The target is a bacterial MIP18 family-like domain-containing protein: MSEAAGMPTEDQLRAAIRPIQDPEIHLGILDLGLIYGVQSEPNGTVRVRMTLTSPACPVGPLLQAQVHSALLKLPGVKEAKVELVWDPPWDPRTMATDDIKMELGLL

The starting binder is a nanobody, numbered sequentially along its chain: QVQLVESGGGLVQPGRSLRLSCAASGYTLSSFLVAWYRQAPGKQRELVASILFGGGINYADSVKGRFTISRDNGKNTVYLQMNSLKPEDTAVYYCNVGGSDYWGQGTQVTVSS

Predicted structure:
């Protein structure tokens, strides 16, 4: 008997994203606080809302593609929607982990 | 399918306190950045406070030391404790989840003597 395919948990979505780094600063996008939310939706869709270190970031499409590709590898995922959001603006002083703040010289 | 309900607003005198609540169904709020915004008549909506799922908190300069954002994961609710309220805090307050373009009706806060 085959088991019905399930959607990833939110923890599994974050685990798939965790290895992805901002290619300019080589720090993880999850620990930087660039991921504003993750959600599995019905019908095989996953959604990620994310931001960039600035609106002028030239590597935005690359990061979106990396996140998109990582999510599509997860079992049960038929479609991944990776949305850029800008509000609230990213602020590493409050959104990054303490280790990342130390790397960025923010204490 | 997803609903956000802001509550806790009211009319209060300057110097008093209110606690706003943002309750959600269809989301696990602990997996999202949650932010409070406010919009006064004739002004643009402005960020008041945000809390990231890992606990990182940001405040607008105008509210630092007076407002506190917090989260209760057991109740799937985010709060904004507003102390030492001033007339300048008069606005409709909205919560927002994950930077989405969905906005509820908000809750009115009016600070007037």
């Amino acid at each position: 008997m085959s088991e019905a395919a399930g959607m990833p948990t939110e923890d599994q979505l974050r685990a798939a994203i965790r290895p992805i780094q901002d290619p300019e600063i080589h720090l993880g996008i999850l620990d930087l606080g660039l991921i504003y939310g993750v959600q599995s939706e019905p019908n095989g869709t996953v959604r990620v809302r994310m931001t960039l270190t600035s609106p002028a970031c030239p590597v935005g499409p690359l990061l979106q593609a990396q996140v998109h590709s990582a999510l599509l590898k997860l079992p049960g995922v038929k479609e991944a929607k990776v949305e850029l959001v800008w509000d609230p603006p990213w602020d590493p002083r409050t959104m990054a982990t303490d280790d990342i703040k130390m790397e960025l010289g923010l204490l | 399918q997803v609903q956000l309900v802001e509550s806790g607003g009211g009319l209060v005198q300057p110097g008093r306190s209110l606690r706003l609540s943002c309750a959600a169904s269809g989301y696990t709020l602990s997996s999202f950045l949650v932010a409070w915004y406010r919009q006064a008549p004739g002004k643009q909506r402005e960020l008041v406070a945000s809390i990231l799922f890992g606990g990182g908190i940001n405040y607008a300069d105008s509210v630092k030391g007076r407002f506190t954002i917090s989260r209760d994961n057991g109740k799937n609710t985010v709060y904004l404790q507003m102390n030492s309220l001033k007339p300048e805090d008069t606005a409709v307050y909205y919560c927002n989840v994950g930077g989405s373009d969905y906005w509820g009706q908000g809750t009115q806060v009016t600070v007037s003597s």

All structures and binding outcomes described here are computed predictions, not measurements.

The first variant combines Leu52Ile and Gly56Tyr in the binder's CDR2 and ranks far worse than the start. Leu52 originally rests against target Met95, while Gly56 grazes target Thr94. The variant has no reliable placement, so its contacts cannot explain the loss.

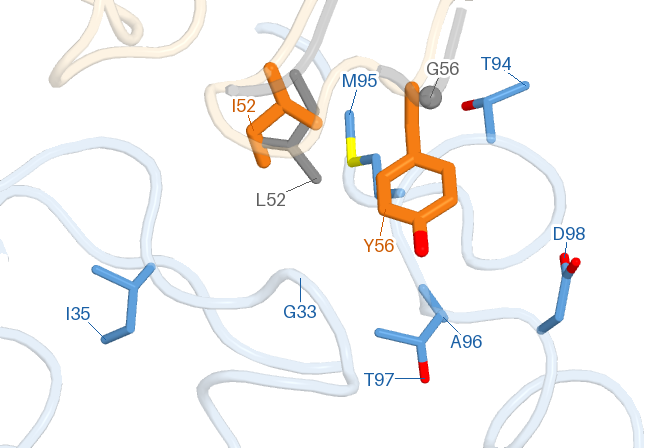
Gly56Tyr and Leu52Ile, with old side chains in gray, new ones in orange and target residues, including Thr94 and Met95, in blue. These views use one predicted model apiece and draw its polar contacts as dashes; the text counts only contacts that most of the models share.

Ser31Val in CDR1 with Gly99Asp in CDR3 is predicted to diminish binding sharply. Valine cannot keep serine's hydrogen bond to target Glu10, and aspartate would bring a negative charge near target Asp87. Either could hurt, though no dependable complex emerges to show it.

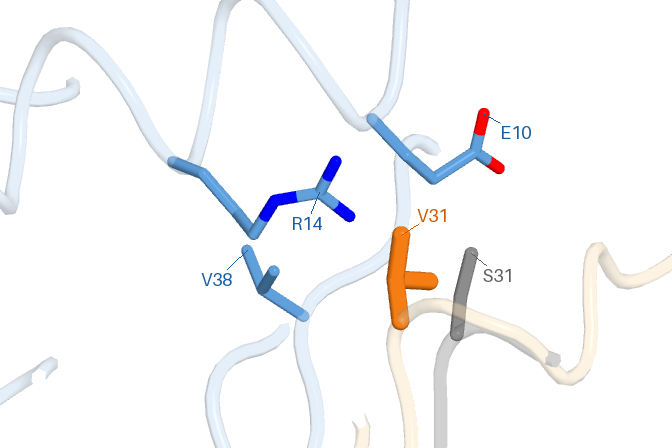
Ser31Val beside target Glu10, Arg14 and Val38.

With Tyr27Gly and Ser100Thr, the design ranks worse than the start. Both original residues lightly touch target Arg49, and Tyr27 also brushes target Gln39. These faint contacts offer little explanation, and the variant's position on the target is uncertain.

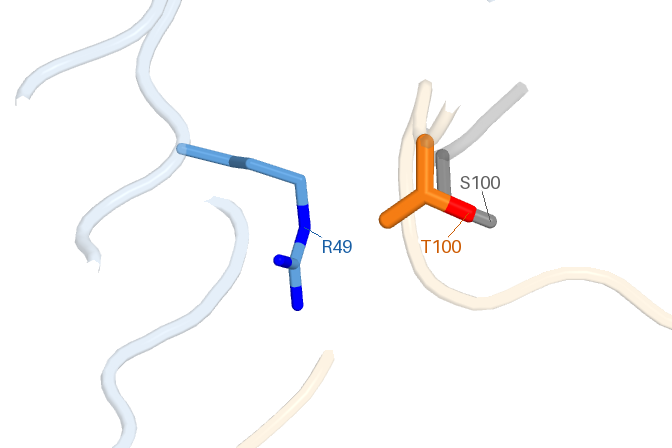
Ser100Thr near target Arg49.

Pairing Ser31Leu with Phe53Leu gives a predicted gain. Leu31 gives up the hydrogen bond to target Glu10 but lies against that residue and Gln39, and its backbone bonds to that of target Val38. Leu53 only skims target Arg14, where phenylalanine had packed. Nearby, binder Thr28 gains hydrogen bonds to target Gln39, and binder Tyr27 settles against target Arg49, suggesting a better seated CDR1. This becomes the best design so far.

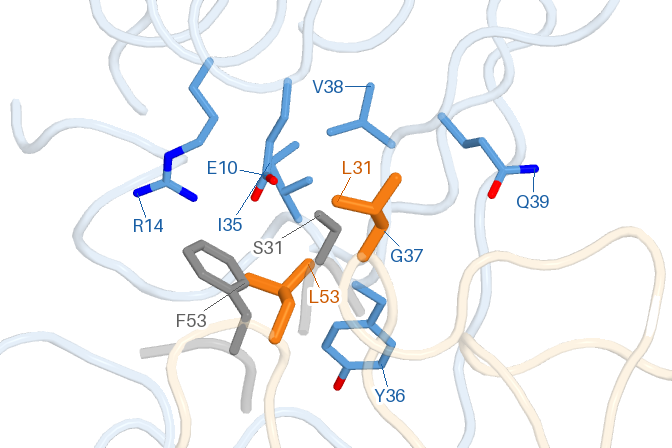
Ser31Leu and Phe53Leu with target Glu10, Arg14, Val38 and Gln39.

Adding Leu31Lys and Leu52Tyr to that design is predicted to boost binding. Lys31 trades leucine's contacts for a salt bridge with target Asp11 and a backbone hydrogen bond to target Arg14. Tyr52 still meets target Met95, now also packs against target Gly33 and Tyr36, and hydrogen bonds to the target backbone at Gly33 and Ile35. A ring tipped with a hydroxyl plausibly suits this mix of nonpolar surface and exposed backbone. Both changes carry forward, although binder Gly26 and Tyr27 lose bonds to target Gln39 and Arg49, respectively.

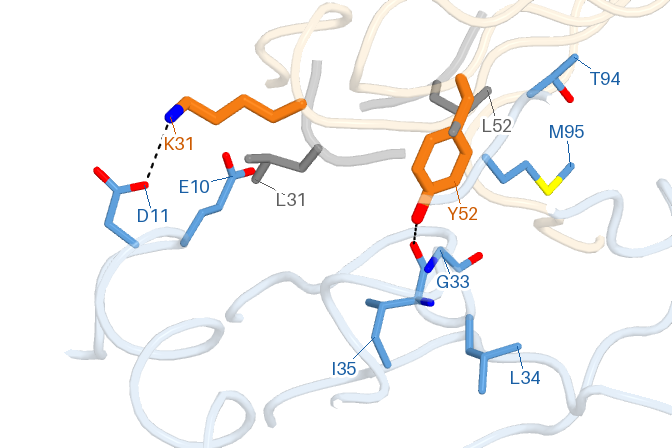
Leu52Tyr and Leu31Lys with target Asp11, Gly33, Ile35 and Met95.

When Lys31Thr, Phe32Leu, Tyr52Arg and Gly56Leu come together, the modelled interface deteriorates markedly. Thr31 bonds to target Val38 but lacks the salt bridge, and Arg52 bonds to the target backbone at Met95 instead of Gly33 and Ile35. Leu32 meets target Gly37 and Gln39, and Leu56 reaches target Thr97. The binder shifts, losing framework contacts with target Asp87 and Pro88, and its new contacts apparently fail to compensate.

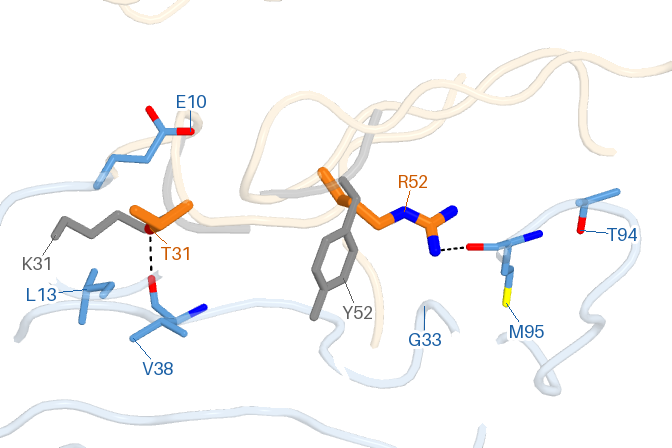
Tyr52Arg and Lys31Thr near target Glu10, Val38 and Met95, with the old binder laid onto the new pose.

Tyr27Glu plus Gly99Ile brings a large predicted loss. Tyr27 had packed against target Gln39 and hydrogen bonded to it, while Gly99 lay at the edge of target Arg49, Val85 and Asp87. A branched side chain may crowd that spot, but the variant cannot be placed reliably.

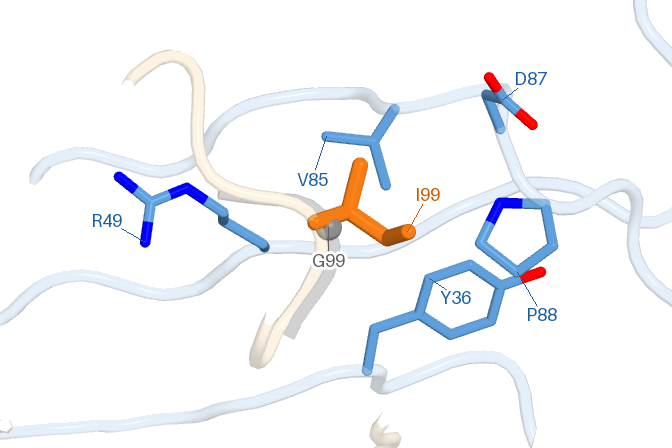
Gly99Ile near target Arg49, Val85 and Asp87, with the variant laid onto the earlier design's pose.

The variant carrying Tyr27Gln and Tyr52Val ranks far worse than the best design so far. No convincing bound arrangement appears. Both aromatic rings are gone, and valine has no hydroxyl to offer the target backbone at Gly33 and Ile35, which may contribute.

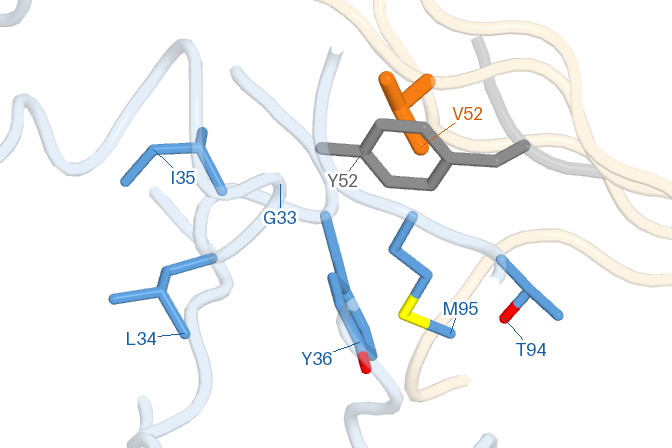
Tyr52Val beside target Gly33, Ile35, Tyr36 and Met95.

Combining Tyr52Val with Gly56Lys is predicted to destabilize the complex greatly. Val52 loses tyrosine's hydrogen bonds and merely grazes target Thr94 and Met95. Lys56 leans on that threonine but brings its positive charge close to target Lys101. Lost packing and charge repulsion are both plausible causes.

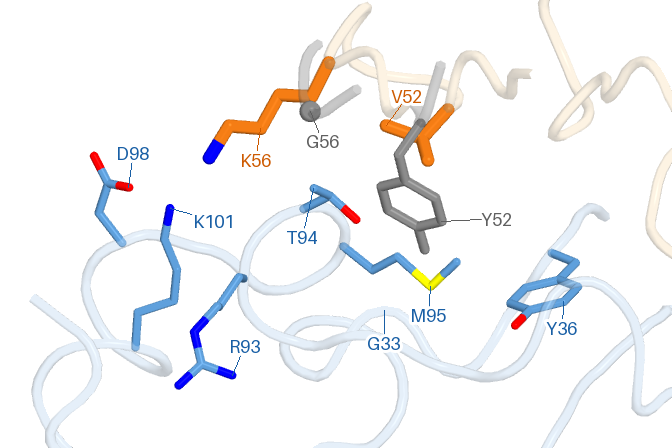
Tyr52Val and Gly56Lys with target Thr94, Met95 and Lys101.

Lys31Asn and Gly98Gln together are predicted to diminish binding substantially. Asn31 replaces the salt bridge to target Asp11 with a hydrogen bond to target Arg14. Gln98 adds packing against target Tyr36, Asp87 and Pro88 and bonds to the aspartate's backbone. The contacts do not readily explain so large a loss: touching more of the target need not help.

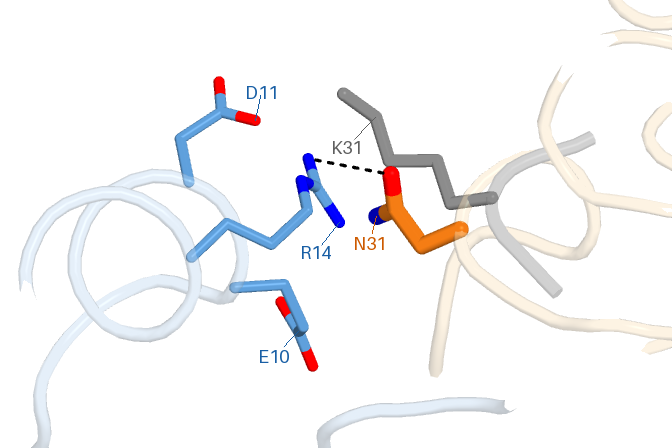
Lys31Asn beside target Glu10, Asp11 and Arg14.

The CDR1 changes Tyr27Arg and Phe32Leu produce a steep predicted loss. They remove the rings that lay against target Gln39 and against target Glu10 and Gly37, respectively. Arginine might also be repelled by target Arg49, although the modelled complex is too uncertain to tell.

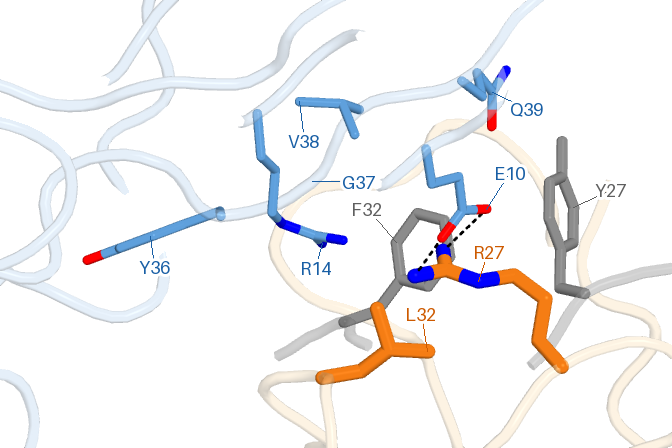
Phe32Leu and Tyr27Arg with target Glu10, Gly37 and Gln39.

With Tyr27Asn and Gly99Lys, the modelled interface deteriorates severely, leaving no trustworthy placement. Asparagine may be too short to reproduce tyrosine's contacts with target Gln39. Acidic, nonpolar and basic replacements for binder Gly99 have now all accompanied losses, hinting that small size or backbone flexibility matters more there than charge.

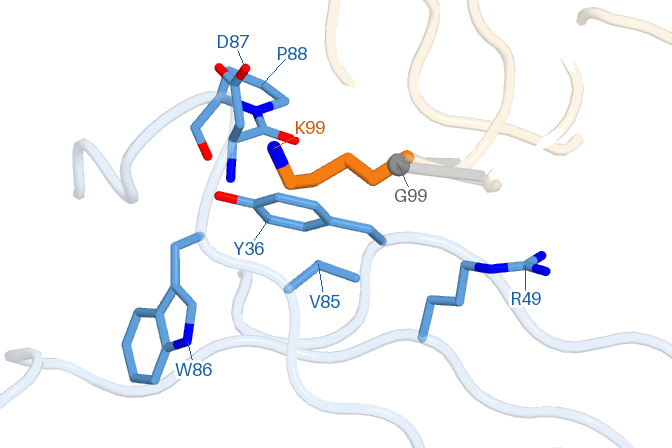
Gly99Lys near target Arg49, Val85 and Asp87, with the variant laid onto the earlier design's pose.

Introducing Lys31Ser and Tyr52Gly makes the design rank far worse. Ser31 loses the salt bridge, though it pairs with the backbone of target Val38, and Gly52 makes no lasting contact. The binder shifts, and its Leu53 settles against target Ile35 and Tyr36, seemingly too little to replace what is lost.

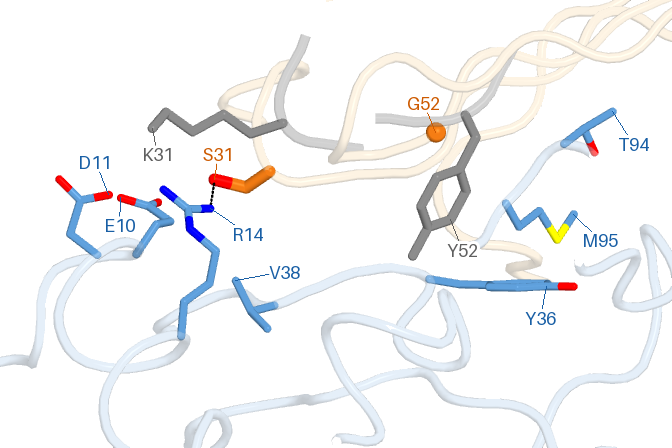
Lys31Ser and Tyr52Gly with target Asp11, Tyr36, Val38 and Met95.

Gly26Gln, Lys31Leu, Phe32His and Gly56Gln together are predicted to stabilize the complex. Leu31 surrenders the salt bridge, packs against target Glu10 and Arg14, and restores backbone pairing with target Val38. His32 keeps a ring against target Gly37 while adding hydrogen bonds to target Gln39, Arg49 and the Val38 backbone, which phenylalanine's ring cannot make.

The backbone of Gln26 bonds to target Gln39. Gln56 extends along target Met95, Ala96 and Thr97 and bonds to the methionine's backbone, where glycine had only brushed target Thr94. These gains appear to outweigh lost framework contacts with target Asp87 and Pro88, though no single change can take the credit. All four enter the best design so far.

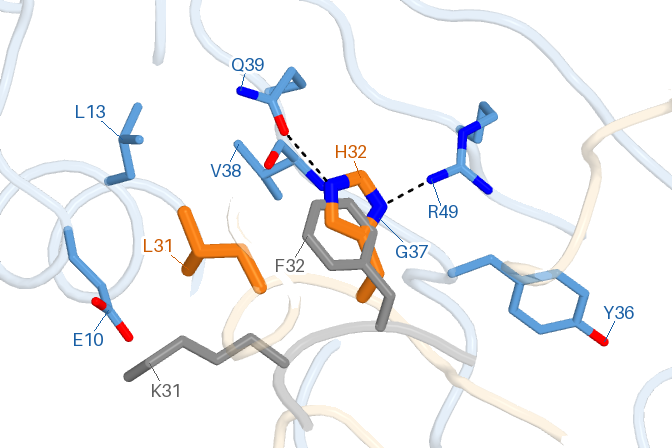
Phe32His and Lys31Leu with target Glu10, Gly37, Val38, Gln39 and Arg49.

On that background, Leu33Ile with Tyr52Glu gives a large predicted loss. Leu33 had paired with the backbone of target Tyr36 and nestled against that residue and Pro88, while Tyr52 bonded to the target backbone at Leu30 and Ile35. Branching near the backbone may disturb the pairing, and glutamate is a poor partner for backbone carbonyls, but there is no reliable structure to confirm either idea.

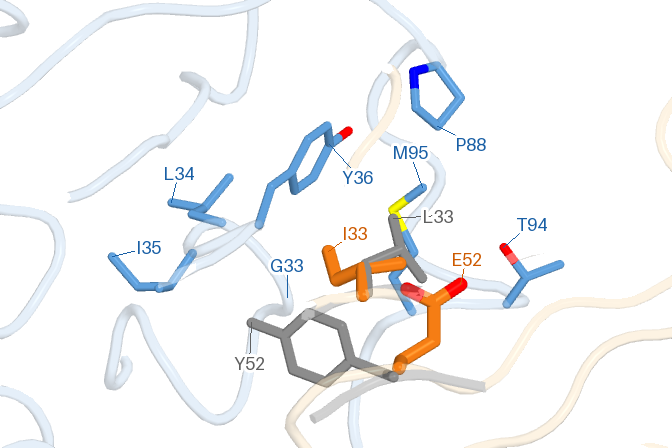
Tyr52Glu and Leu33Ile near target Ile35, Tyr36 and Pro88, with the variant laid onto the earlier design's pose.

In CDR2, Leu53Tyr with Asn58Lys ranks far worse than the best design so far. Leu53 had fitted against target Leu30 and Ile35, with a backbone hydrogen bond to target Arg14. Tyrosine makes only glancing contact, perhaps because it is too bulky. Lys58 stays against target Thr94 and gains a salt bridge with target Asp91, which does not rescue the variant.

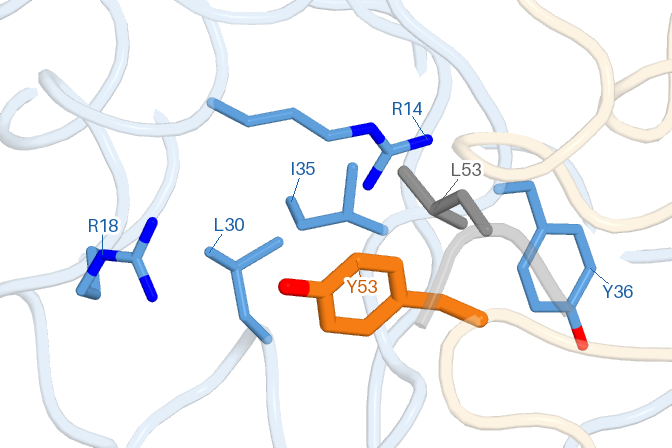
Leu53Tyr beside target Arg14, Leu30 and Ile35.

The best design overall carries Gly26Gln, Ser31Leu, Phe32His, Leu52Tyr, Phe53Leu and Gly56Gln. It ranks far better than the start, and its interface is predicted with confidence.

Its sequence is: QVQLVESGGGLVQPGRSLRLSCAASQYTLSLHLVAWYRQAPGKQRELVASIYLGGQINYADSVKGRFTISRDNGKNTVYLQMNSLKPEDTAVYYCNVGGSDYWGQGTQVTVSS

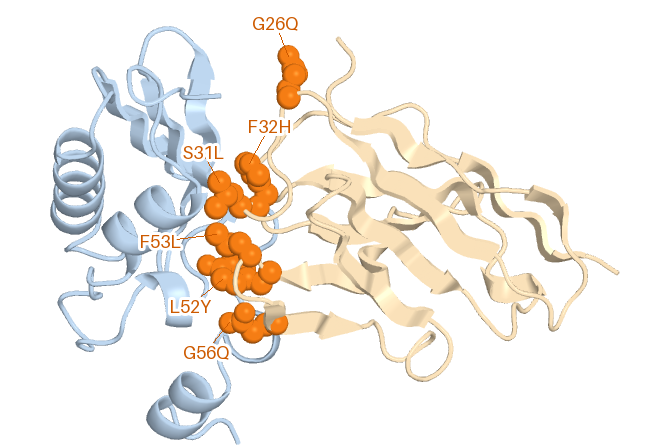
The whole final complex, with the target in pale blue, the binder in pale orange and side chains that differ from the start as orange spheres.

Against this target, the predictions favor a CDR1 that follows the target strand from Tyr36 to Gln39. Binder Leu31 and Leu33 supply packing and backbone pairing, His32 offers a ring that can hydrogen bond, and the backbone at 26 and 28 holds target Gln39. The binder's small, polar Ser30 engages target Glu10 and Arg14. In CDR2, they favor tyrosine at 52 to reach the target backbone, a compact nonpolar leucine at 53, and neutral amides at 56 and 58 along target Thr94 to Thr97. In CDR3, they favor keeping glycines at 98 and 99, whose backbones bond to target Arg49 and Asp87.

Because every variant combines changes, these preferences remain inferences. With that caution, the predictions argue against replacing binder Tyr27 or Tyr52, adding side chains at 98 or 99, or placing like charges beside target Asp87 or Lys101.